The target is a YCII-related domain-containing protein.

Target sequence: MFIANLKYKKSLEEVNKVLESHLEYLDKYYKKGKFICSGRRFFPEMGGIILFNSDNLEEAKKIMYEDPFYTEEIADYEIIEFEAKIYDEKFSDFLISK

Starting nanobody, numbered sequentially along the chain: QVQLQESGGGLVQAGGSLRLSCAASGNIFGFLVMGWYRQAPGKERELVASITYIGNANYADSVKGRFTISRDNAKNTVYLQMNSLKPEDTAVYYCAASSIYSYNLVNFGADKYDYWGQGTQVTVSS

Predicted structure:
Amino acid sequence: MFIANLKYKKSLEEVNKVLESHLEYLDKYYKKGKFICSGRRFFPEMGGIILFNSDNLEEAKKIMYEDPFYTEEIADYEIIEFEAKIYDEKFSDFLISK
Amino acid sequence: QVQLQESGGGLVQAGGSLRLSCAASGNIFGFLVMGWYRQAPGKERELVASITYIGNANYADSVKGRFTISRDNAKNTVYLQMNSLKPEDTAVYYCAASSIYSYNLVNFGADKYDYWGQGTQVTVSS
């Protein structure tokens, strides 16, 4: 399971110019069942978070590099892989079945 | 501070048309879902239509084919074109906006909306 930690490197005005394209990209991967949750990061600075599933780190990077926020240089991306080992039962539907 | 202002309500004869507008103002990071709700006297507020930032729309069964929701993201404005109006459409119509996004609006309930307008009256006479 992966987290993309996005750090904005442009103003919110510049972010808003790309926002429609970014939301279309998010909709694509939500419909594919890969994206679980995303939103604004407020701390330590303004950015974004995407929680998602991918088969491996290579695919995870490929998915993130399709983001208009990546291709338009709106944000820097940190990709974190983790194991969802302890979770609320309501979260179980988002885990990849083995 | 976000504010929603409805306009375009009024009195119309059955079979007629109205176009509602709702302008959003204030510092917003995109209204990701906007919608129209209505409340008739003695009834609970009900969904009429909702629309995502990218234009995916959902409609109540009672208005499908008669009403069209649209939005202008540059103006932060949502519209409701109401055609073939019936006396049953008489209600106060409320604009609503959410910072939460969903690609599937079917289960996107009223509790997901953070901002509400004051409402505009629509009255359809027989």

Every structure and every effect on binding described here comes from computation, not from measurement.

## Tyr53 and Tyr103

Do the binder mutations Tyr53→Gln and Tyr103→Trp strengthen its hold on the target? No, predicted binding gets weaker. Gln removes an aromatic ring from CDR2, while Trp enlarges one in CDR3. Neither this design nor the starting one has a reliable placement on the target, so contacts cannot explain the loss. The starting sequence remains the template, meaning the best design so far, on which the next mutations are made.

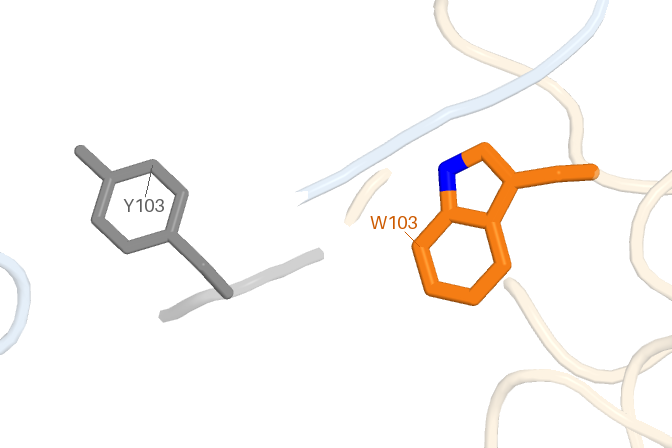
Tyr103→Trp with the old binder laid onto the new pose, old side chain gray and new orange; target residues are blue in close-ups, but none is near enough to draw here. The close-ups each come from a single predicted structure, whose polar contacts are dashed; only those that persist from model to model count as bonds in the text.

## Leu32 and Tyr103

Is binding diminished in the design carrying Leu32→Val and Tyr103→Asn? Yes, the prediction is that it falls. Val shortens a hydrophobic side chain in CDR1, and Asn replaces the CDR3 ring with a small polar amide. The binder's position is still uncertain, and either mutation could be responsible.

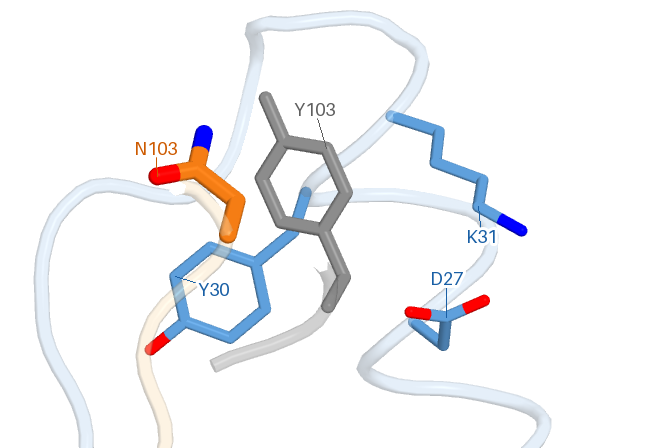
Tyr103→Asn, shown with target Asp27, Tyr30 and Lys31.

## Phe29 and Gly30

Quick check on Phe29→Leu with Gly30→Gln: gain, loss, or wash? A wash, as computed. Leu keeps binder position 29 hydrophobic, and Gln adds a side chain beside it in CDR1. Since neither design docks convincingly, the tie says little about what these positions need. The template is unchanged.

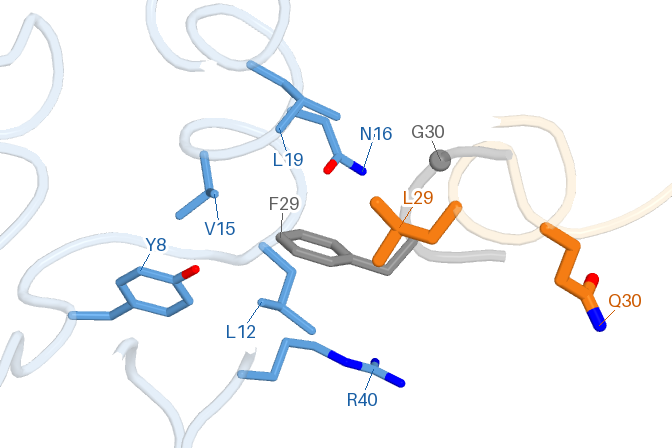
Phe29→Leu and Gly30→Gln, with target Tyr8, Leu12, Val15, Asn16, Leu19 and Arg40.

## Phe29 and Leu32

Is the pair Phe29→Met and Leu32→Val deleterious to binding? Yes, it is predicted to be. CDR1 trades a rigid ring for a flexible chain and also loses some hydrophobic bulk at position 32. Both designs containing Val32 have fared worse, but each carries a second mutation, and there are no dependable contacts to settle the cause.

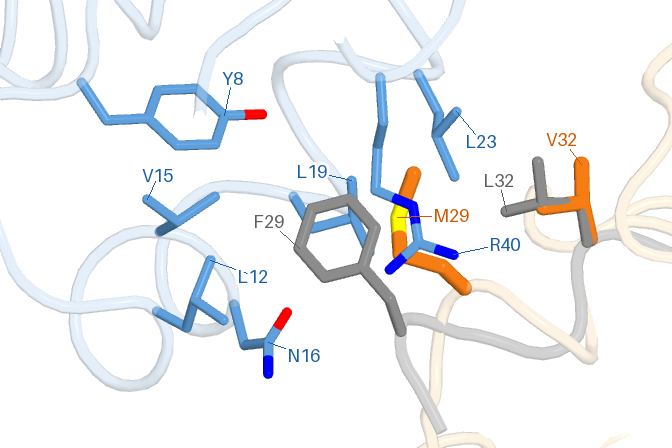
Phe29→Met and Leu32→Val, with target Tyr8, Leu12, Val15, Asn16, Leu19, Leu23 and Arg40.

## Asn56

Does Asn56→Ser tighten the binder's grip? No, modelled binding stays roughly where it was. One small polar residue replaces another in CDR2, and the binder's placement remains unresolved. The template keeps Asn56.

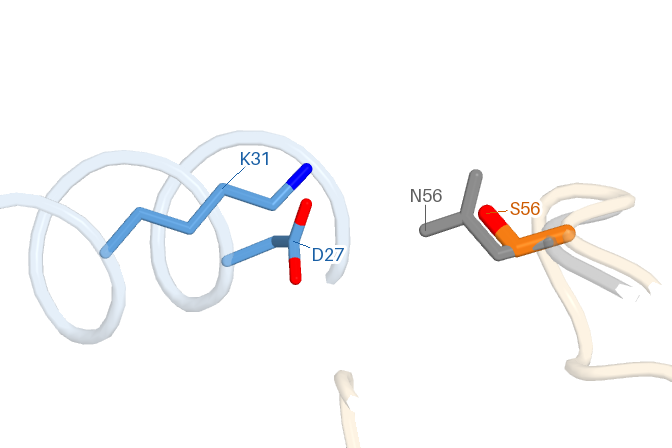
Asn56→Ser, shown with target Asp27 and Lys31.

## Tyr101

Is binding reduced in the Tyr101→Phe design? Yes, it is computed to be weaker. This CDR3 mutation removes only a hydroxyl, leaving a more hydrophobic ring. Without a trustworthy structure of either complex, the loss cannot be traced to a particular hydrogen bond.

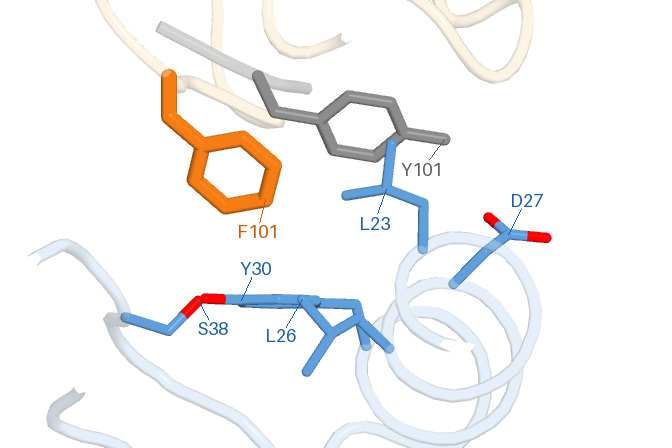
Tyr101→Phe, with target Leu23, Leu26, Asp27, Tyr30 and Ser38.

## Gly55

What about Gly55→Lys: gain, loss, or wash? A predicted gain. The binder now takes up a credible position, in which Lys55 of CDR2 forms a salt bridge with Glu20 in a helical part of the target. Glycine has no side chain to offer, whereas lysine reaches out with a positive charge. That pairing plausibly helps fix the binder's orientation. This design becomes the template.

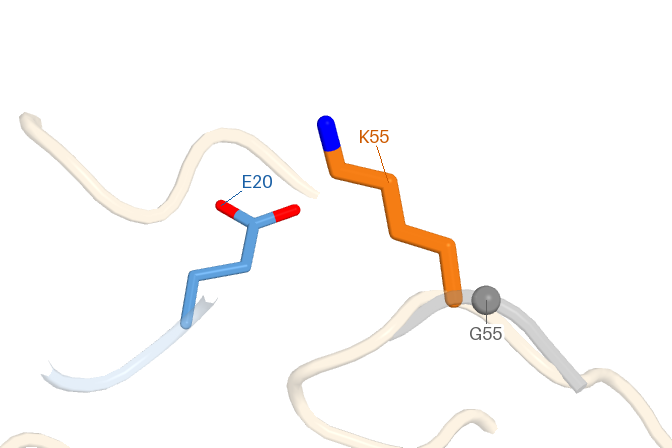
Gly55→Lys, shown with target Glu20.

## Tyr53

Is Tyr53→Glu harmful to binding? Yes, the predicted loss is large. In the template, the binder's Tyr53 rests against target Leu19, Glu20 and Leu23. With Glu in its place, the complex is no longer well defined. The likely problem is losing a broad ring that covers the leucines, and a negative charge next to target Glu20 may add to the cost.

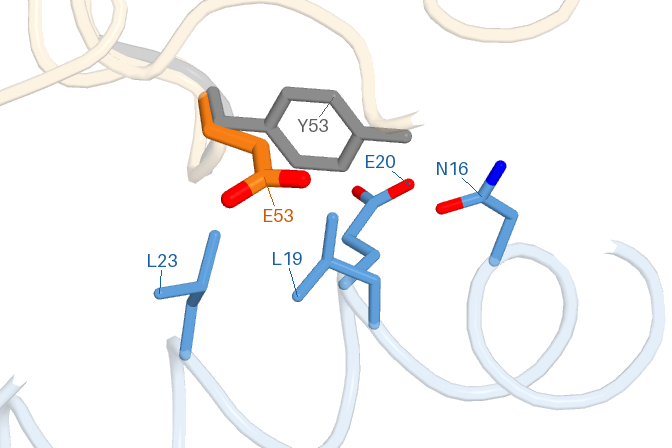
Tyr53→Glu, with the variant laid onto the earlier design's pose, beside target Asn16, Leu19, Glu20 and Leu23.

## Ile54

Does Ile54→Ser strengthen the hold on the target? No, computed binding gets much weaker. The binder's Ile54 lies against target Leu23, Glu24 and Asp27, and the Ser design has no reliable docking position. Even acidic residues have nonpolar carbons that isoleucine can cover, and serine is probably too small and polar to do that job or to shield Leu23.

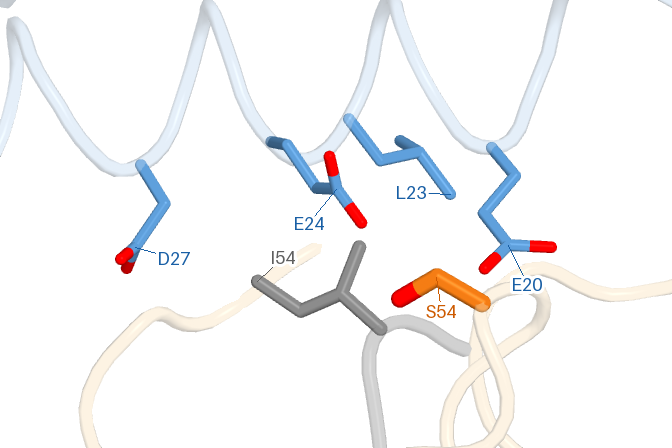
Ile54→Ser, with target Glu20, Leu23, Glu24 and Asp27.

## Tyr53 again

Is binding diminished in the Tyr53→Ser design? Yes, sharply, according to the prediction. The ring that meets target Leu19, Glu20 and Leu23 is gone, and the binder's placement becomes uncertain. Serine is uncharged, so charge repulsion is not needed to spoil this position. The Ser and Glu results together suggest that the ring's packing is what counts.

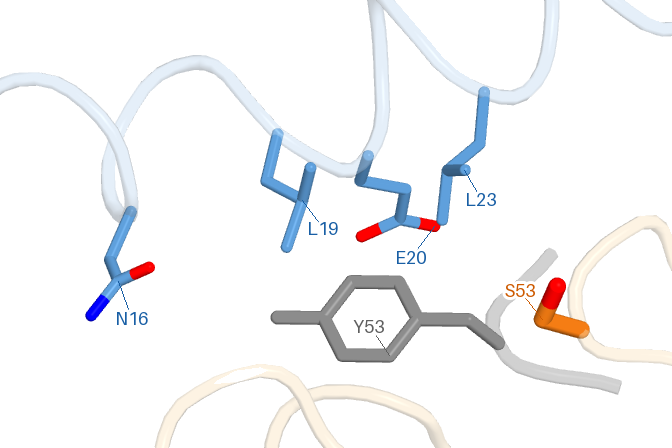
Tyr53→Ser, with target Asn16, Leu19, Glu20 and Leu23.

## Ile100

Is Ile100→Val a gain, a loss, or a wash? A large gain in predicted binding. The mutation trims one carbon from a CDR3 side chain, yet neither Ile nor Val makes lasting contact with the target. The contacts therefore do not explain the result, though an effect on the loop's shape is conceivable. Val100 joins Lys55 in the template.

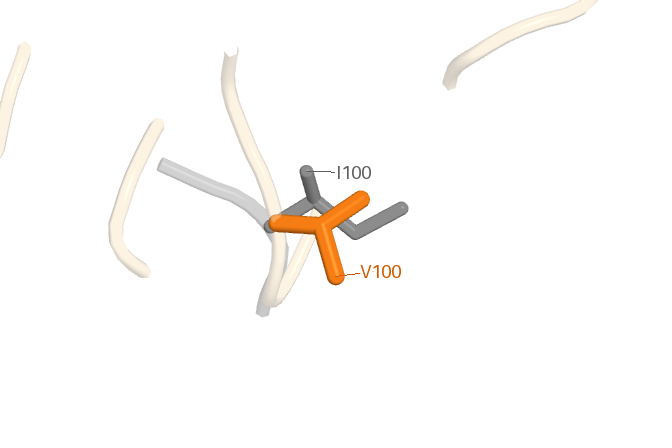
Ile100→Val, with no target residue close enough to draw.

## Tyr101 and Lys112

Are Tyr101→Gln and Lys112→Phe together deleterious? No, they are predicted to be advantageous. CDR3 loses a ring at one position and gains one in place of a positive charge at the other. Neither position consistently touches the target before or after, so the benefit has no evident explanation and cannot be assigned to one mutation. Both enter the template.

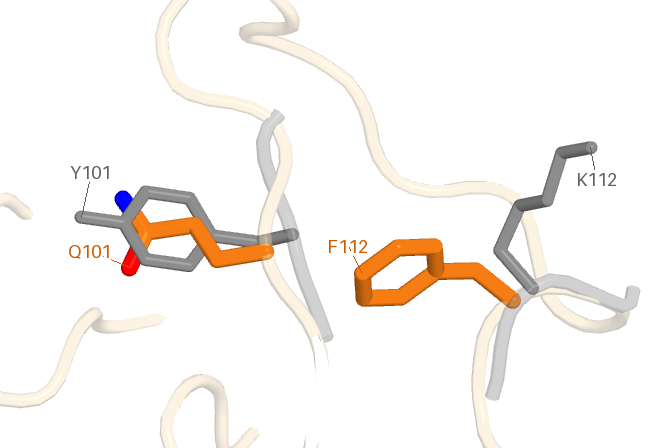
Tyr101→Gln and Lys112→Phe, with no target residue near enough to show.

## Phe29

Does Phe29→Thr improve the binder's hold? No, modelled binding is far weaker. The template's Phe29 nestles among target Leu12, Val15, Asn16 and Leu19, which are helical, and also meets Arg40 on a strand. With Thr, the binder no longer settles in a definite position. This largely nonpolar patch seems to need a sizeable hydrophobic side chain. The earlier tie involving Leu29 fits that reading, although it came with a second mutation and a poorly placed binder.

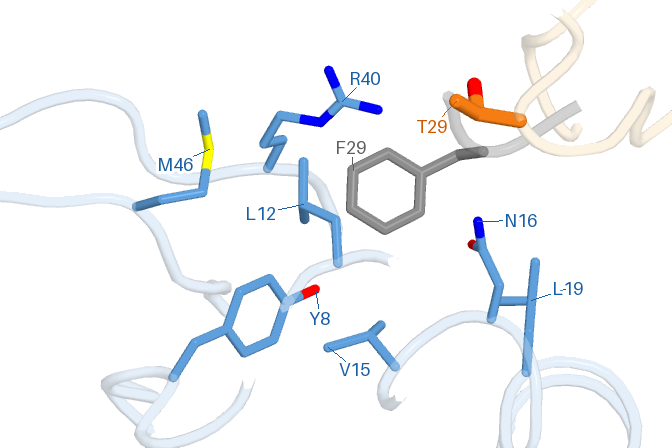
Phe29→Thr, with target Tyr8, Leu12, Val15, Asn16, Leu19, Arg40 and Met46.

## Tyr53 and Tyr103 again

Does binding decline with Tyr53→Ile and Tyr103→Ala? Yes, the computed decline is steep. Where the binder's Tyr53 spans target Leu19, Glu20 and Leu23, Ile reaches only Leu23. Binder position 103 still touches target Tyr30 as Ala, but the salt bridge from Lys55 to target Glu20 disappears.

The two mutations cannot be separated. Still, the shrunken footprint at position 53 suggests that hydrophobicity alone is not enough there, and the ring may also help keep Lys55 aligned with its partner.

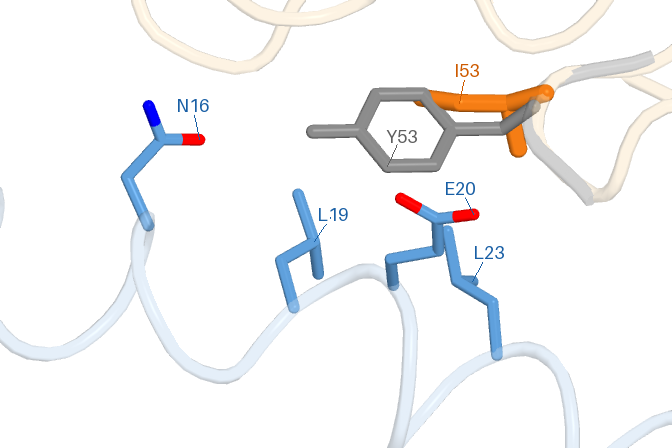
Tyr53→Ile, with target Asn16, Leu19, Glu20 and Leu23.

## Ser99

Where does Ser99→Glu land: gain, loss, or wash? The prediction is a wash. This CDR3 position has no persistent contact with the target as either residue, which may be why a new negative charge is tolerated despite the acidic site. The template keeps Ser99.

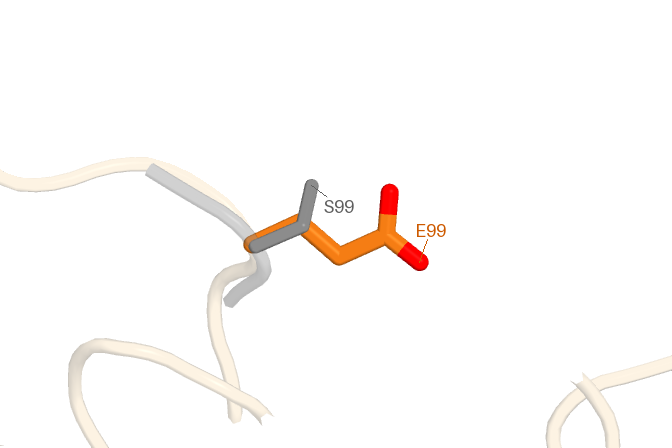
Ser99→Glu, with no target residue close enough to appear.

## Leu105

Is Leu105→Ala detrimental to binding? No, it is computed to be about neutral. Neither residue at this CDR3 position steadily engages the target. Elsewhere, the binder's Ile28 loses its packing against target Leu12, and its Phe29 loses touch with target Leu19, apparently at little net cost. The mutation is not carried forward.

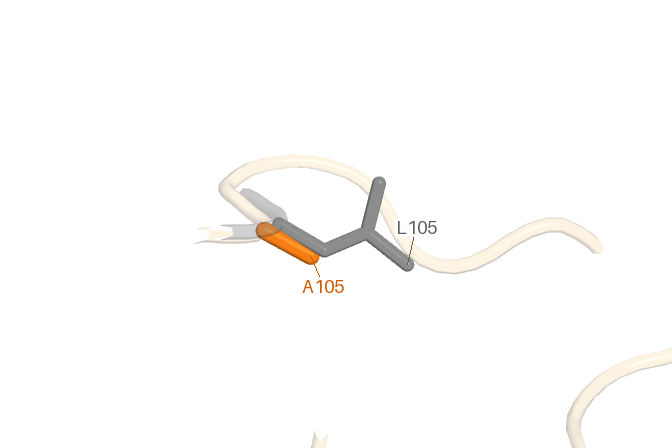
Leu105→Ala, with no target residue within drawing range.

## Ala57

Does Ala57→Thr make the binder hold on more firmly? No, expected binding hardly moves. Although it follows closely on the contacting residues of CDR2, position 57 makes no stable contact with the target, and the added methyl and hydroxyl do not create one. Ala57 stays.

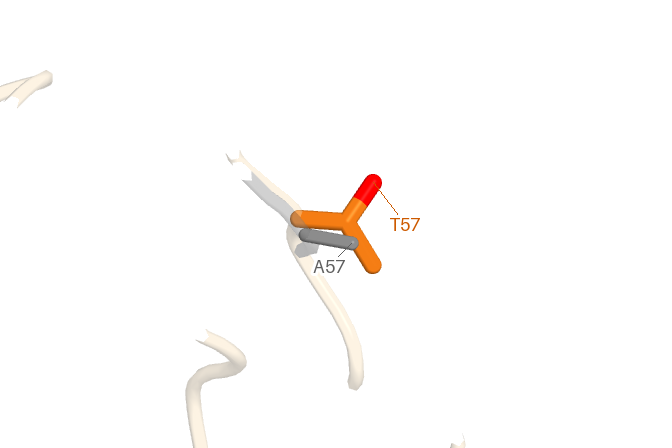
Ala57→Thr, with no target residue near enough to draw.

## Ile28

Is binding diminished in the Ile28→His design? Yes, predicted binding is lower. The binder's Ile28, in CDR1, leans on target Leu12 and makes a backbone hydrogen bond to target Asn16. His keeps neither interaction, and the neighbouring Phe29 loses contact with target Leu19.

The Leu105→Ala design gives up the same packing with little effect, so the hydrogen bond may be the more important loss. A side chain can influence a backbone bond by changing how its loop sits, and the more polar His may seat CDR1 less well. The template keeps Ile28.

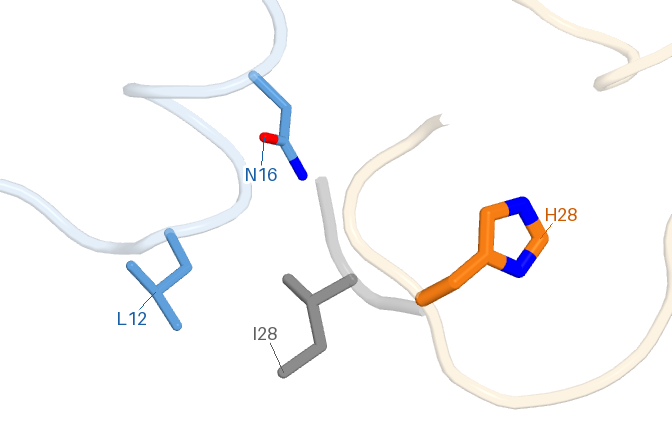
Ile28→His, shown with target Leu12 and Asn16.

## What the target wants

The best design carries Gly55→Lys, Ile100→Val, Tyr101→Gln and Lys112→Phe. It is predicted to bind far better than the starting nanobody, with moderate confidence in the modelled interface.

Final sequence: QVQLQESGGGLVQAGGSLRLSCAASGNIFGFLVMGWYRQAPGKERELVASITYIKNANYADSVKGRFTISRDNAKNTVYLQMNSLKPEDTAVYYCAASSVQSYNLVNFGADFYDYWGQGTQVTVSS

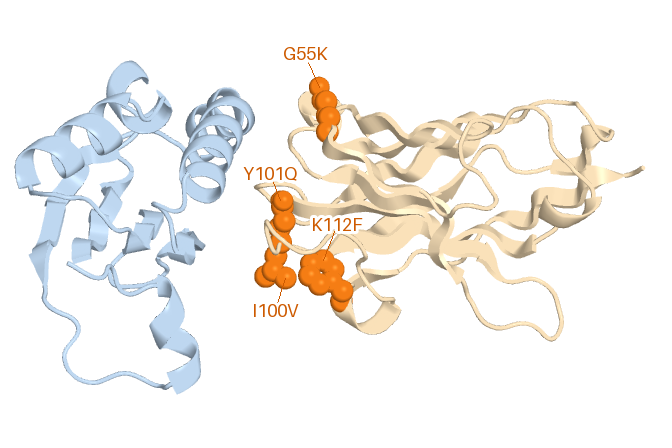
The whole final complex, with the target pale blue, the binder pale orange and the side chains that differ from the start as orange spheres.

The predictions favor a binder that covers the target's exposed helical leucines and pairs with Glu20 beside them. In CDR1, that means a large hydrophobic residue, here Phe29, for the patch around target Leu12, Val15 and Leu19. Next to it, nonpolar Ile28 meets target Leu12 while its backbone bonds to target Asn16. In CDR2, they favor an aromatic ring at position 53 across target Leu19, Glu20 and Leu23, a hydrophobic residue at 54 against target Leu23, Glu24 and Asp27, and a positive side chain at 55 for target Glu20.

The modelled interface also places binder Leu32 on target Leu23, binder Tyr103 on target Tyr30, and framework Asn73 in a hydrogen bond with target Glu20. None of these is mutated alone, so their individual worth is unknown. Away from the contacts, the predictions favor Val100 and the Gln101 and Phe112 pair in CDR3, for reasons that remain unclear.

What they disfavor is a small polar residue at binder position 29, 53 or 54, an acidic one at 53, and histidine at 28. Lysine at 55 is the only retained mutation that directly engages the target, and it appears to need the hydrophobic packing around it left intact.